The site on the ribosomal subunit interface protein from Sinobacterium posed a problem of mixed chemistry. Its largely helical surface placed acidic and basic side chains beside nonpolar ones, so a binder had to accommodate groups that favor water and groups that favor burial within one interface. The starting binder was a nanobody (VHH). All structures and binding effects described here were computed, and experiments might show otherwise.

Target sequence: MQKQLQLVFNHVESSDGLKELAATLLEKIESLNSDITSCHIVFAAEPNHQFSVTIEMQAMHNAFESTATDADAYSALRQAFKKLNRILQDHSGKLRASRYDSEQPVVEEPYDTDQEEAVA

Starting nanobody: QVQLQESGGGLVQPGGSLRLSCAASGRTSSTDAMSWFRQAPGKEREFVATAVGGSGRTFYADSVQGRFTVSRDNAKNTVYLQMNSLKPEDTAVYYCAIKVLDPNFDYERYWGQGTQVTVSS

Predicted starting complex, target first:
């Protein structure tokens, strides 16, 4: 069954390149997080040659949202997905913490974002 | 590094079919996107189709929707493009590409050298 990915372009020329990147970033997030059921992405033009990207995602029985703005729509899309991944990972950490009475190993390795903390 | 090798191009009649293959070697992942692009003489390179790894998600340019099918064999790290109902306007050099994502959601894209598809009576 194909997971839903919906893209909306508001005053932004649609681009197969942006669609390809969105699908690729969604696959990466799906490999890192469980229970993702839908993804809705809005590209919008902003003043001064800026683009905003808003992602609404259904995951882990919850709704999550991120937004990013950049002069480059591809960069804004990547930034929005990076934020969303952080939000999803933080939520997963809270779920594991609230279920610590169930034995789930290996949630304390901060391997995605903690390179700078390896020194501290 | 990632290297891509396309094969399967050739000359076909309008209405005919071809199947392209592209094998990736080097540092790749089953979550990487493998895509087909094409470039006709005097035109910019355009997107054709993508197969994103693990989930089997695919999407297509409007111009090929319903005629082309992209698929992927993750064990062989190979993407295929089945091209049916070919038209003269499909004549182009077809390029395979892969996006390799790092943990920071940055990516590098690698390209193959291309394979010629010619649709002509």
């Amino acid at each position: 069954m194909q997971k839903q990915l919906q893209l909306v372009f508001n005053h932004v020329e649609s681009s197969d390149g942006l669609k390809e990147l969105a699908a690729t970033l969604l696959e990466k997030i799906e490999s890192l997080n469980s229970d993702i059921t839908s993804c809705h992405i809005v590209f919008a033009a902003e003043p001064n040659h800026q683009f905003s990207v808003t992602i609404e995602m259904q995951a882990m029985h919850n709704a999550f949202e991120s937004t990013a703005t950049d002069a480059d729509a591809y960069s804004a899309l990547r930034q929005a997905f990076k934020k969303l991944n952080r939000i999803l990972q933080d939520h997963s950490g809270k779920l594991r913490a609230s279920r610590y009475d169930s034995e789930q190993p290996v949630v304390e390795e901060p391997y995605d974002t903690d390179q700078e903390e390896a020194v501290a | 590094q990632v290297q891509l090798q396309e094969s399967g191009g050739g000359l076909v009649q309008p209405g005919g079919s071809l199947r392209l293959s592209c094998a990736a070697s080097g540092r790749t992942s089953s979550t990487d996107a493998m895509s087909w692009f094409r470039q006709a003489p005097g035109k910019e390179r355009e997107f054709v189709a993508t197969a994103v790894g693990g989930s089997g998600r695919t999407f297509y340019a409007d111009s090929v929707q319903g005629r082309f099918t992209v698929s992927r064999d993750n064990a062989k790290n190979t993407v295929y493009l089945q091209m049916n109902s070919l038209k003269p306007e499909d004549t182009a050099v077809y390029y395979c590409a892969i996006k390799v994502l790092d943990p920071n959601f940055d990516y590098e894209r690698y390209w193959g050298q291309g394979t010629q598809v010619t649709v002509s009576s």

Residues were numbered sequentially along each chain, not by an antibody scheme. Every replacement was made in the nanobody, and each candidate was compared with the best design up to that point, called the parent.

## Candidate 1

The CDR3 replacement p.Lys99Leu had a large positive predicted effect. The lysine had formed a salt bridge with target Glu20 and rested against Thr24. Leucine gave up that bridge but packed against both residues and also reached target Leu21. A nonpolar side chain probably suited this position because it avoided the cost of partly burying a charge, while binder Arg109 still paired with the glutamate. This candidate became the parent.

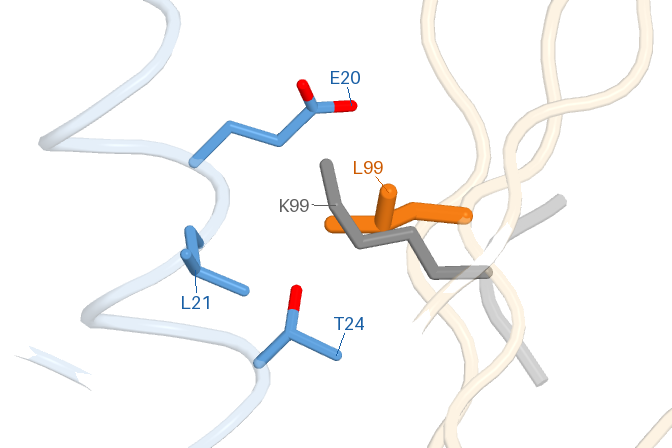
The p.Lys99Leu replacement, with the old side chain in gray, the new one in orange, and target Glu20, Leu21 and Thr24 in blue. In every panel, a dashed line is a polar contact in that particular model; a bond that most other predictions lack is treated as absent in the text.

## Candidate 2

For p.Gly54Met in CDR2 with p.Phe105Trp in CDR3, the predicted effect was positive. In the parent, Phe105 lay against target Leu25, Lys28, Ile29 and Asn85, and the larger indole extended this footprint to Leu32, Phe81 and Lys82. Binder position 54 kept its backbone hydrogen bond to target Glu27, and binder Asp102 gained one to target Lys28. Broader coverage of the hydrophobic patch was a plausible cause, although neither replacement was tested alone. Both were carried forward.

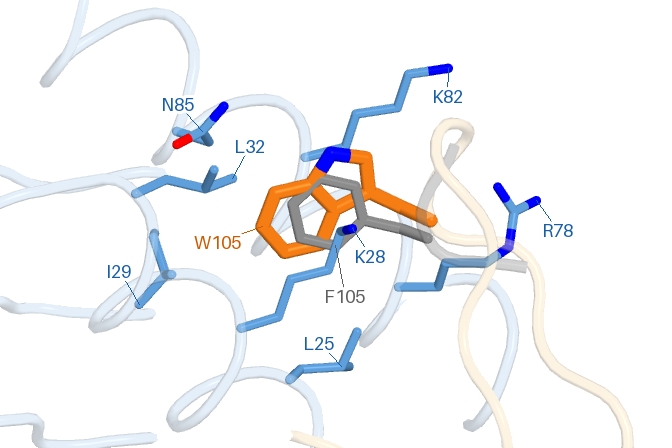
The p.Phe105Trp replacement among target Leu25, Lys28, Ile29, Leu32, Arg78, Lys82 and Asn85.

## Candidate 3

Combining p.Thr50Trp in CDR2 with p.Trp105Met gave a negative predicted effect. Binder Thr50 had only grazed target Glu20, whereas tryptophan there met Lys19, Glu20 and Ala23, and binder Phe59 lost its own contact with that alanine. Binder Met105 gained a backbone hydrogen bond to target Arg78 but no longer reached Lys28 or Leu32. Either crowding near position 50 or loss of the broad ring at 105 could have outweighed the new contacts. The parent was retained.

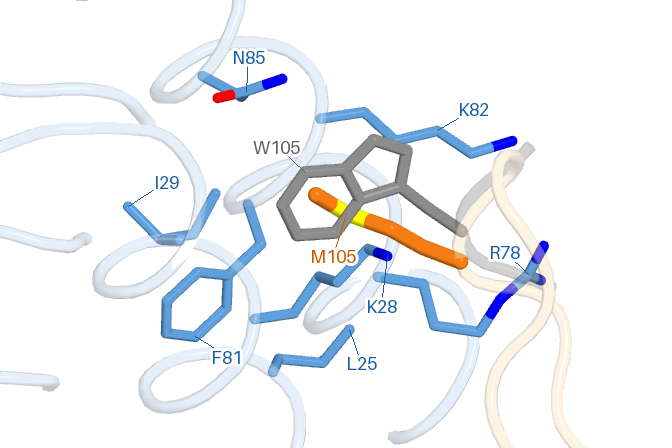
The p.Trp105Met replacement with target Leu25, Lys28, Ile29, Arg78, Phe81, Lys82 and Asn85.

## Candidate 4

The predicted effect of p.Gly56Phe, p.Trp105Tyr and p.Tyr107Leu together was strongly negative. Binder Phe56 found no stable partner, and Leu107 kept contact with target Leu21 while adding Arg78. Tyrosine at 105 held only target Leu25, Lys82 and Asn85, giving up Lys28, Ile29, Leu32 and Phe81. Its hydroxyl may have been poorly suited to the nonpolar patch, but the three effects could not be separated. None of the replacements was kept.

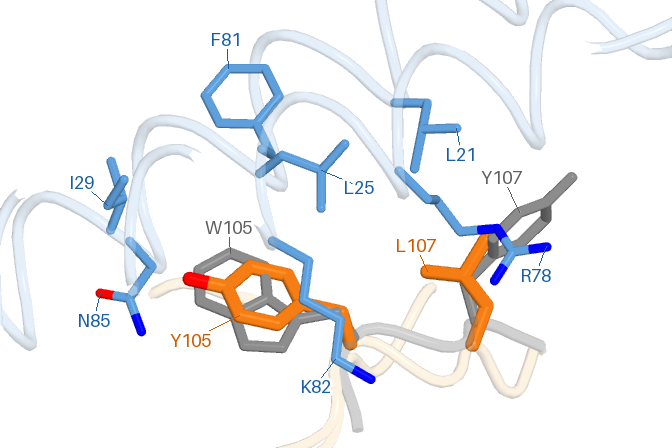
The p.Trp105Tyr and p.Tyr107Leu replacements near target residues including Leu21, Leu25, Arg78 and Phe81.

## Candidate 5

Moving an arginine one place along CDR2, through p.Gly56Arg and p.Arg57Gly, had a negative predicted effect. Binder Arg57 had hydrogen-bonded to the backbone of target Lys3, lain against Leu26 and formed a salt bridge with Glu30. The new arginine recovered only the Glu30 interaction, and binder Ser55 lost its hydrogen bonds to target Glu27. The placement of the side chain therefore appeared to matter beyond its charge, and the parent stood.

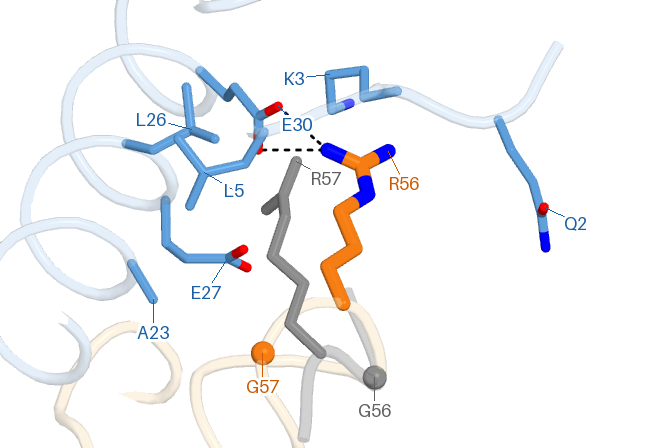
The p.Gly56Arg and p.Arg57Gly replacements beside target residues including Lys3, Leu26, Glu27 and Glu30.

## Candidate 6

On its own, p.Trp105Gln produced a large negative predicted effect. Of the target patch that tryptophan had covered, glutamine touched only Leu25. Binder Thr31 and Asp102 also lost contact with target Lys28. This single replacement showed the importance of position 105 in the models, probably because a small polar amide could not substitute for a broad hydrophobic ring. The parent was unchanged.

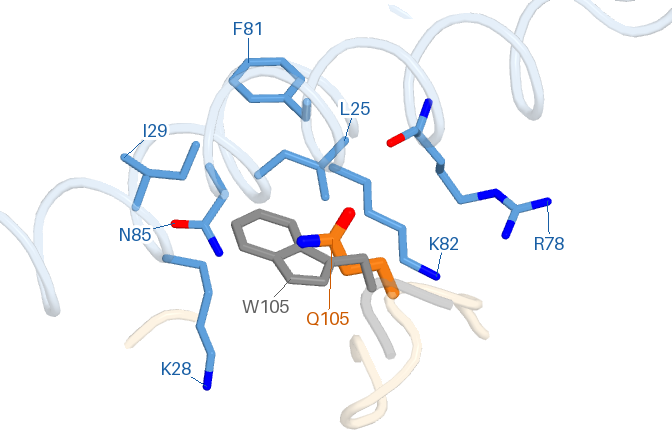
The p.Trp105Gln replacement with target Leu25, Lys28, Ile29, Arg78, Phe81, Lys82 and Asn85.

## Candidate 7

With p.Asp32Asn in CDR1 and p.Val52Thr in CDR2, the predicted effect was negative. Binder residue 32 remained in marginal contact with target Thr24, and threonine at 52 sat against target Ala23 and Glu27 as valine had. One replacement removed a charge and the other exchanged a methyl for a hydroxyl, but the contacts did not explain the result. Neither was carried forward.

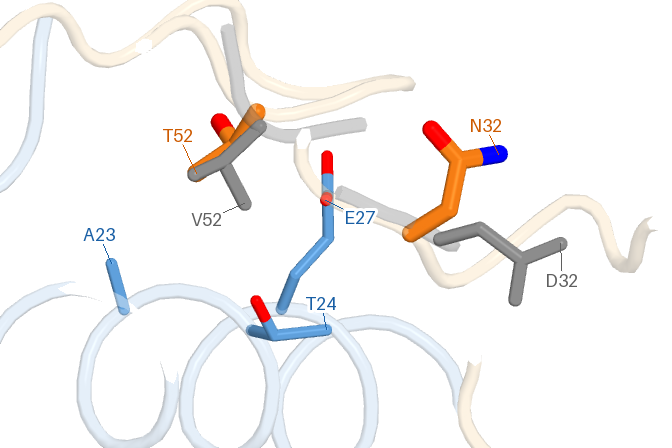
The p.Asp32Asn and p.Val52Thr replacements near target Ala23, Thr24 and Glu27.

## Candidate 8

The adjacent CDR3 replacements p.Val100Arg and p.Leu101Val had a positive predicted effect. Position 100 made no lasting contact before or after, and the shorter valine at 101 still met target Thr24, Leu25 and Lys28. Binder Thr50 settled against target Glu20, while binder Leu99 lost contact with target Thr24 and binder Asp102 lost its bond to target Lys28. These small shifts offered no clear reason for the gain. Both replacements entered the parent.

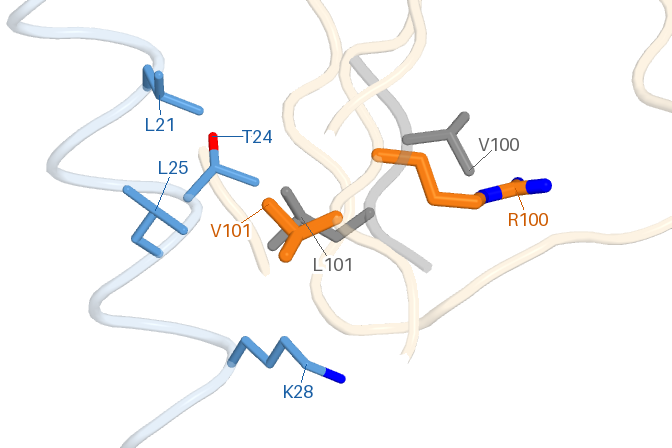
The p.Val100Arg and p.Leu101Val replacements with target Leu21, Thr24, Leu25 and Lys28.

## Candidate 9

When p.Pro103Leu, p.Trp105Phe and p.Tyr107Asp were combined in CDR3, the predicted effect was positive. Proline had only brushed target Lys28, whereas leucine reached target Leu32. The restored phenylalanine covered the same residues as tryptophan, though without a backbone hydrogen bond to target Arg78 seen in the parent. Binder Asp107 stayed against target Leu21, gave up target Tyr74 and took over the salt bridge to Arg78 from binder Asp106.

Binder Thr31 and the backbone of Val101 also gained hydrogen bonds to target Lys28. The loop may have fitted the helical surface better as a whole, but no single replacement could be credited. All three were carried forward.

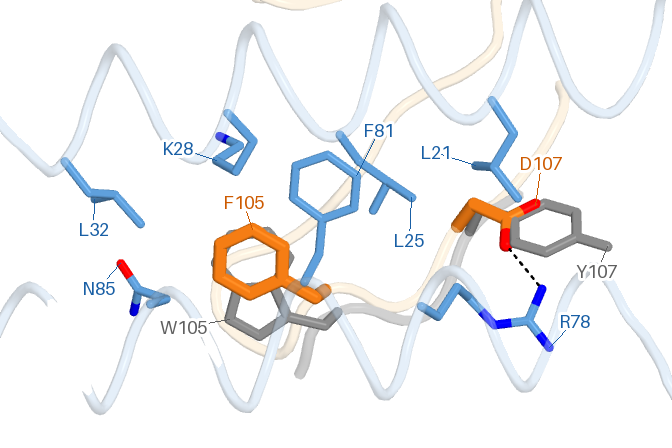
The p.Trp105Phe and p.Tyr107Asp replacements among target residues including Leu21, Leu25, Leu32, Arg78 and Phe81.

## Candidate 10

Pairing p.Thr31Ile in CDR1 with p.Phe105Gln had a strongly negative predicted effect. Threonine had touched target Glu27 and hydrogen-bonded to Lys28, and phenylalanine had covered the hydrophobic patch, but neither new residue held a stable contact. The nanobody shifted on the target, and binder Met54 and Ser55 lost their backbone bonds to target Glu27. The result agreed with the earlier glutamine at 105, although the isoleucine may have contributed. The candidate was dropped.

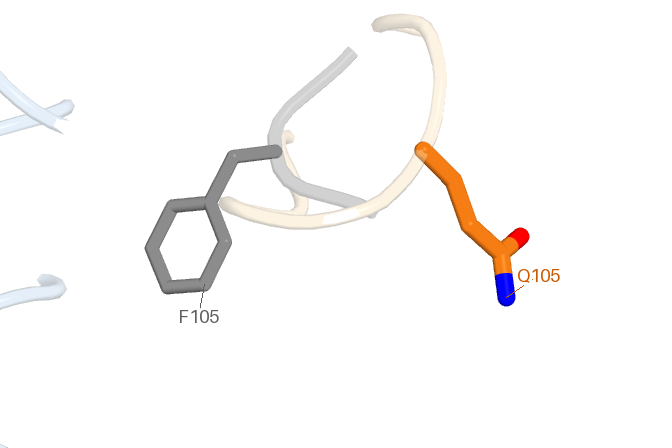
The p.Phe105Gln replacement, with the parent laid onto the new pose and no target residue near enough to be drawn.

## Candidate 11

For p.Val52Leu, p.Leu99Phe and p.Asp107Asn, the predicted effect was large and negative. Binder Leu52 lost the contact that valine had made with target Thr24, while binder Phe99 picked one up. Asparagine at 107 reduced the salt bridge with target Arg78 to a hydrogen bond. Binder Thr31, Ala33 and Arg57 each lost packing along the target helix, suggesting that the bulkier side chains might have disturbed a close fit. The parent remained in place.

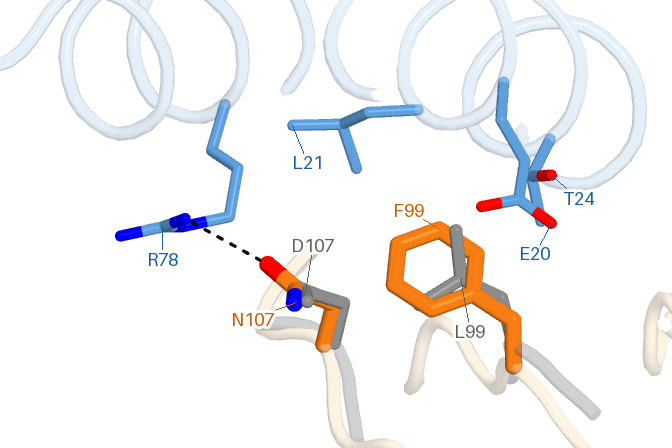
The p.Leu99Phe and p.Asp107Asn replacements with target Glu20, Leu21, Thr24 and Arg78.

## Candidate 12

The single replacement p.Thr50Asp was strongly negative in its predicted effect. Threonine had rested against target Glu20, and aspartate put a second negative charge right beside that carboxylate, making repulsion the likely cause. Contacts in CDR3 changed as well: binder Val101 lost its backbone bond to target Lys28, and binder Phe105 no longer touched target Leu25. Threonine was retained.

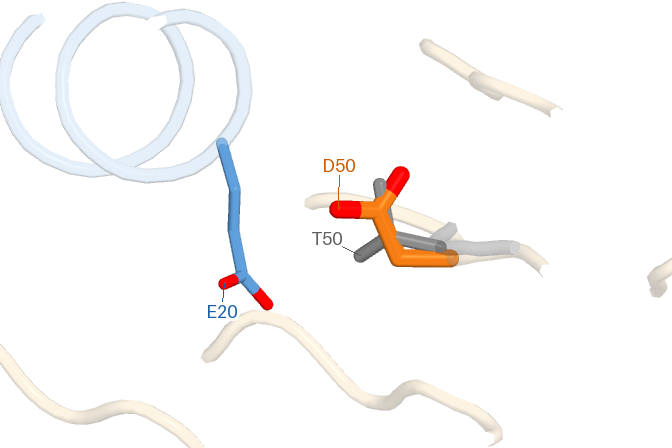
The p.Thr50Asp replacement next to target Glu20.

## Candidate 13

Together, p.Met54Ile and p.Asp107Tyr had an essentially neutral predicted effect. Isoleucine kept the bond to target Glu27, which came from the binder backbone. Tyrosine stayed against target Leu21 but could not form the salt bridge to Arg78, which binder Asp106 resumed. The neighboring aspartates thus seemed able to stand in for each other. The parent was kept.

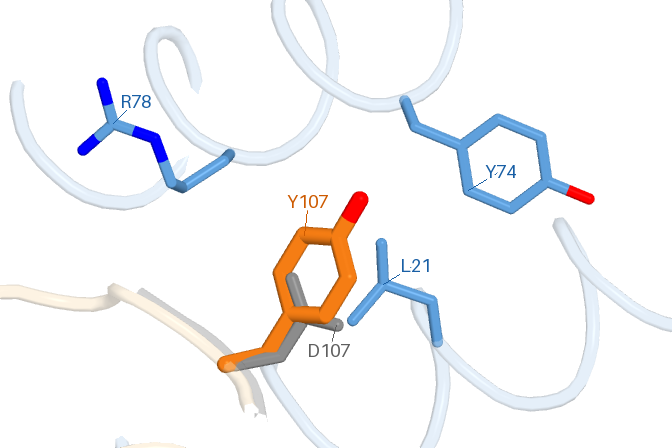
The p.Asp107Tyr replacement with target Leu21, Tyr74 and Arg78.

## Candidate 14

The set p.Ser35Thr, p.Val52Phe and p.Phe59Met, spanning CDR1 and CDR2, left predicted binding about the same. Binder Thr35 preserved the hydrogen bond to target Glu20. Phenylalanine at 52 exchanged target Thr24 for Glu20, and methionine at 59 exchanged target Ala23 for Asp16 and Glu20. Binder Thr50 meanwhile lost contact with that glutamate. Gains and losses apparently balanced, and the replacements were not adopted.

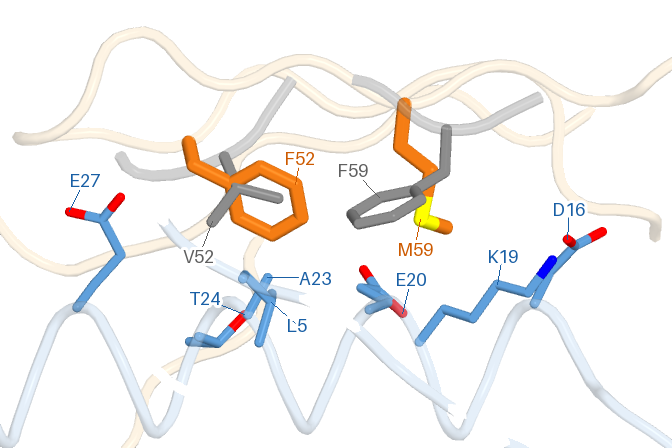
The p.Val52Phe and p.Phe59Met replacements near target residues including Asp16, Lys19, Glu20, Ala23 and Glu27.

## Candidate 15

Introducing p.Asp102Trp with p.Asp107Asn gave a large negative predicted effect. In the parent, Asp102 had lightly touched target Lys28, and binder Asp107 had paired with target Arg78. The candidate could not be placed reliably on the target, so no new contacts could be interpreted. Removing two acidic groups near basic target residues, or altering the loop's shape, might have been responsible. Neither replacement was kept.

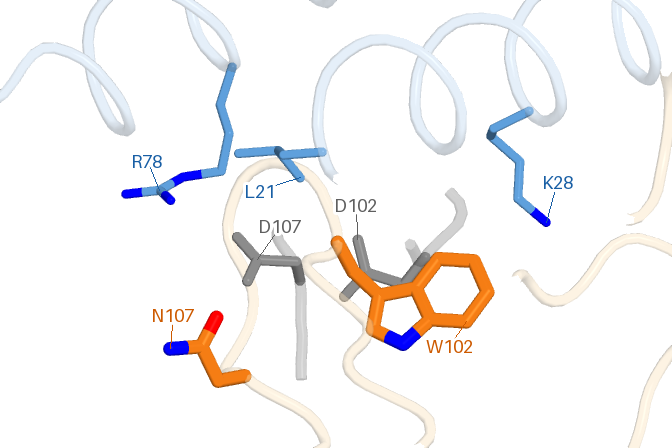
The p.Asp102Trp and p.Asp107Asn replacements, laid onto the parent's pose, with target Leu21, Lys28 and Arg78.

## The resulting design

Candidate 9 was the best design overall, with a confidently modelled interface and a large positive predicted effect relative to the start. It carried p.Gly54Met, p.Lys99Leu, p.Val100Arg, p.Leu101Val, p.Pro103Leu and p.Tyr107Asp, and position 105 had returned to phenylalanine.

Final nanobody: QVQLQESGGGLVQPGGSLRLSCAASGRTSSTDAMSWFRQAPGKEREFVATAVGMSGRTFYADSVQGRFTVSRDNAKNTVYLQMNSLKPEDTAVYYCAILRVDLNFDDERYWGQGTQVTVSS

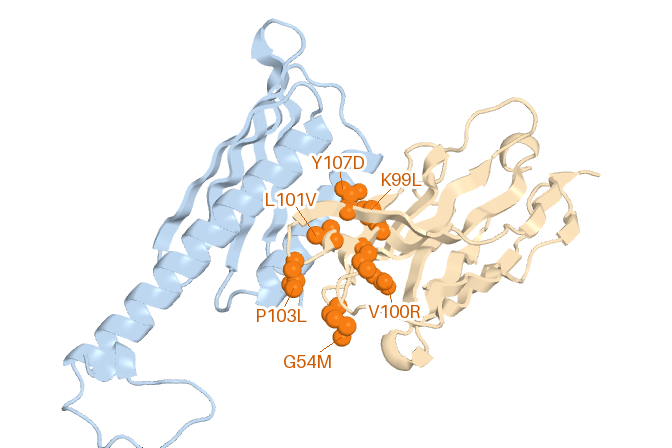
The final complex, with the target in pale blue, the nanobody in pale orange and the side chains that differ from the start as orange spheres.

## What the predictions favored

The predictions favored a largely hydrophobic CDR3 contact surface. Phenylalanine or tryptophan at binder position 105 covered the target patch around Leu25, Ile29, Leu32 and Phe81, supported by aliphatic residues at binder positions 101 and 103. At position 99, leucine was much preferred to lysine despite the acidic target Glu20 nearby.

Polar contacts surrounded this surface. Binder Ser35, Thr50 and Arg109 met target Glu20, the backbone of binder residues 54 and 55 held target Glu27, and binder Arg57 spanned target Lys3, Leu26 and Glu30. Binder Thr31 bonded to target Lys28, and an aspartate at binder position 106 or 107 paired with target Arg78.

The clearest things to avoid were glutamine at 105, lysine at 99 and a negative charge at 50. Evidence from combined replacements, and therefore less certain, also argued against methionine or tyrosine at 105, large aromatic residues at 50 or 99, asparagine at 107 and moving the arginine from 57.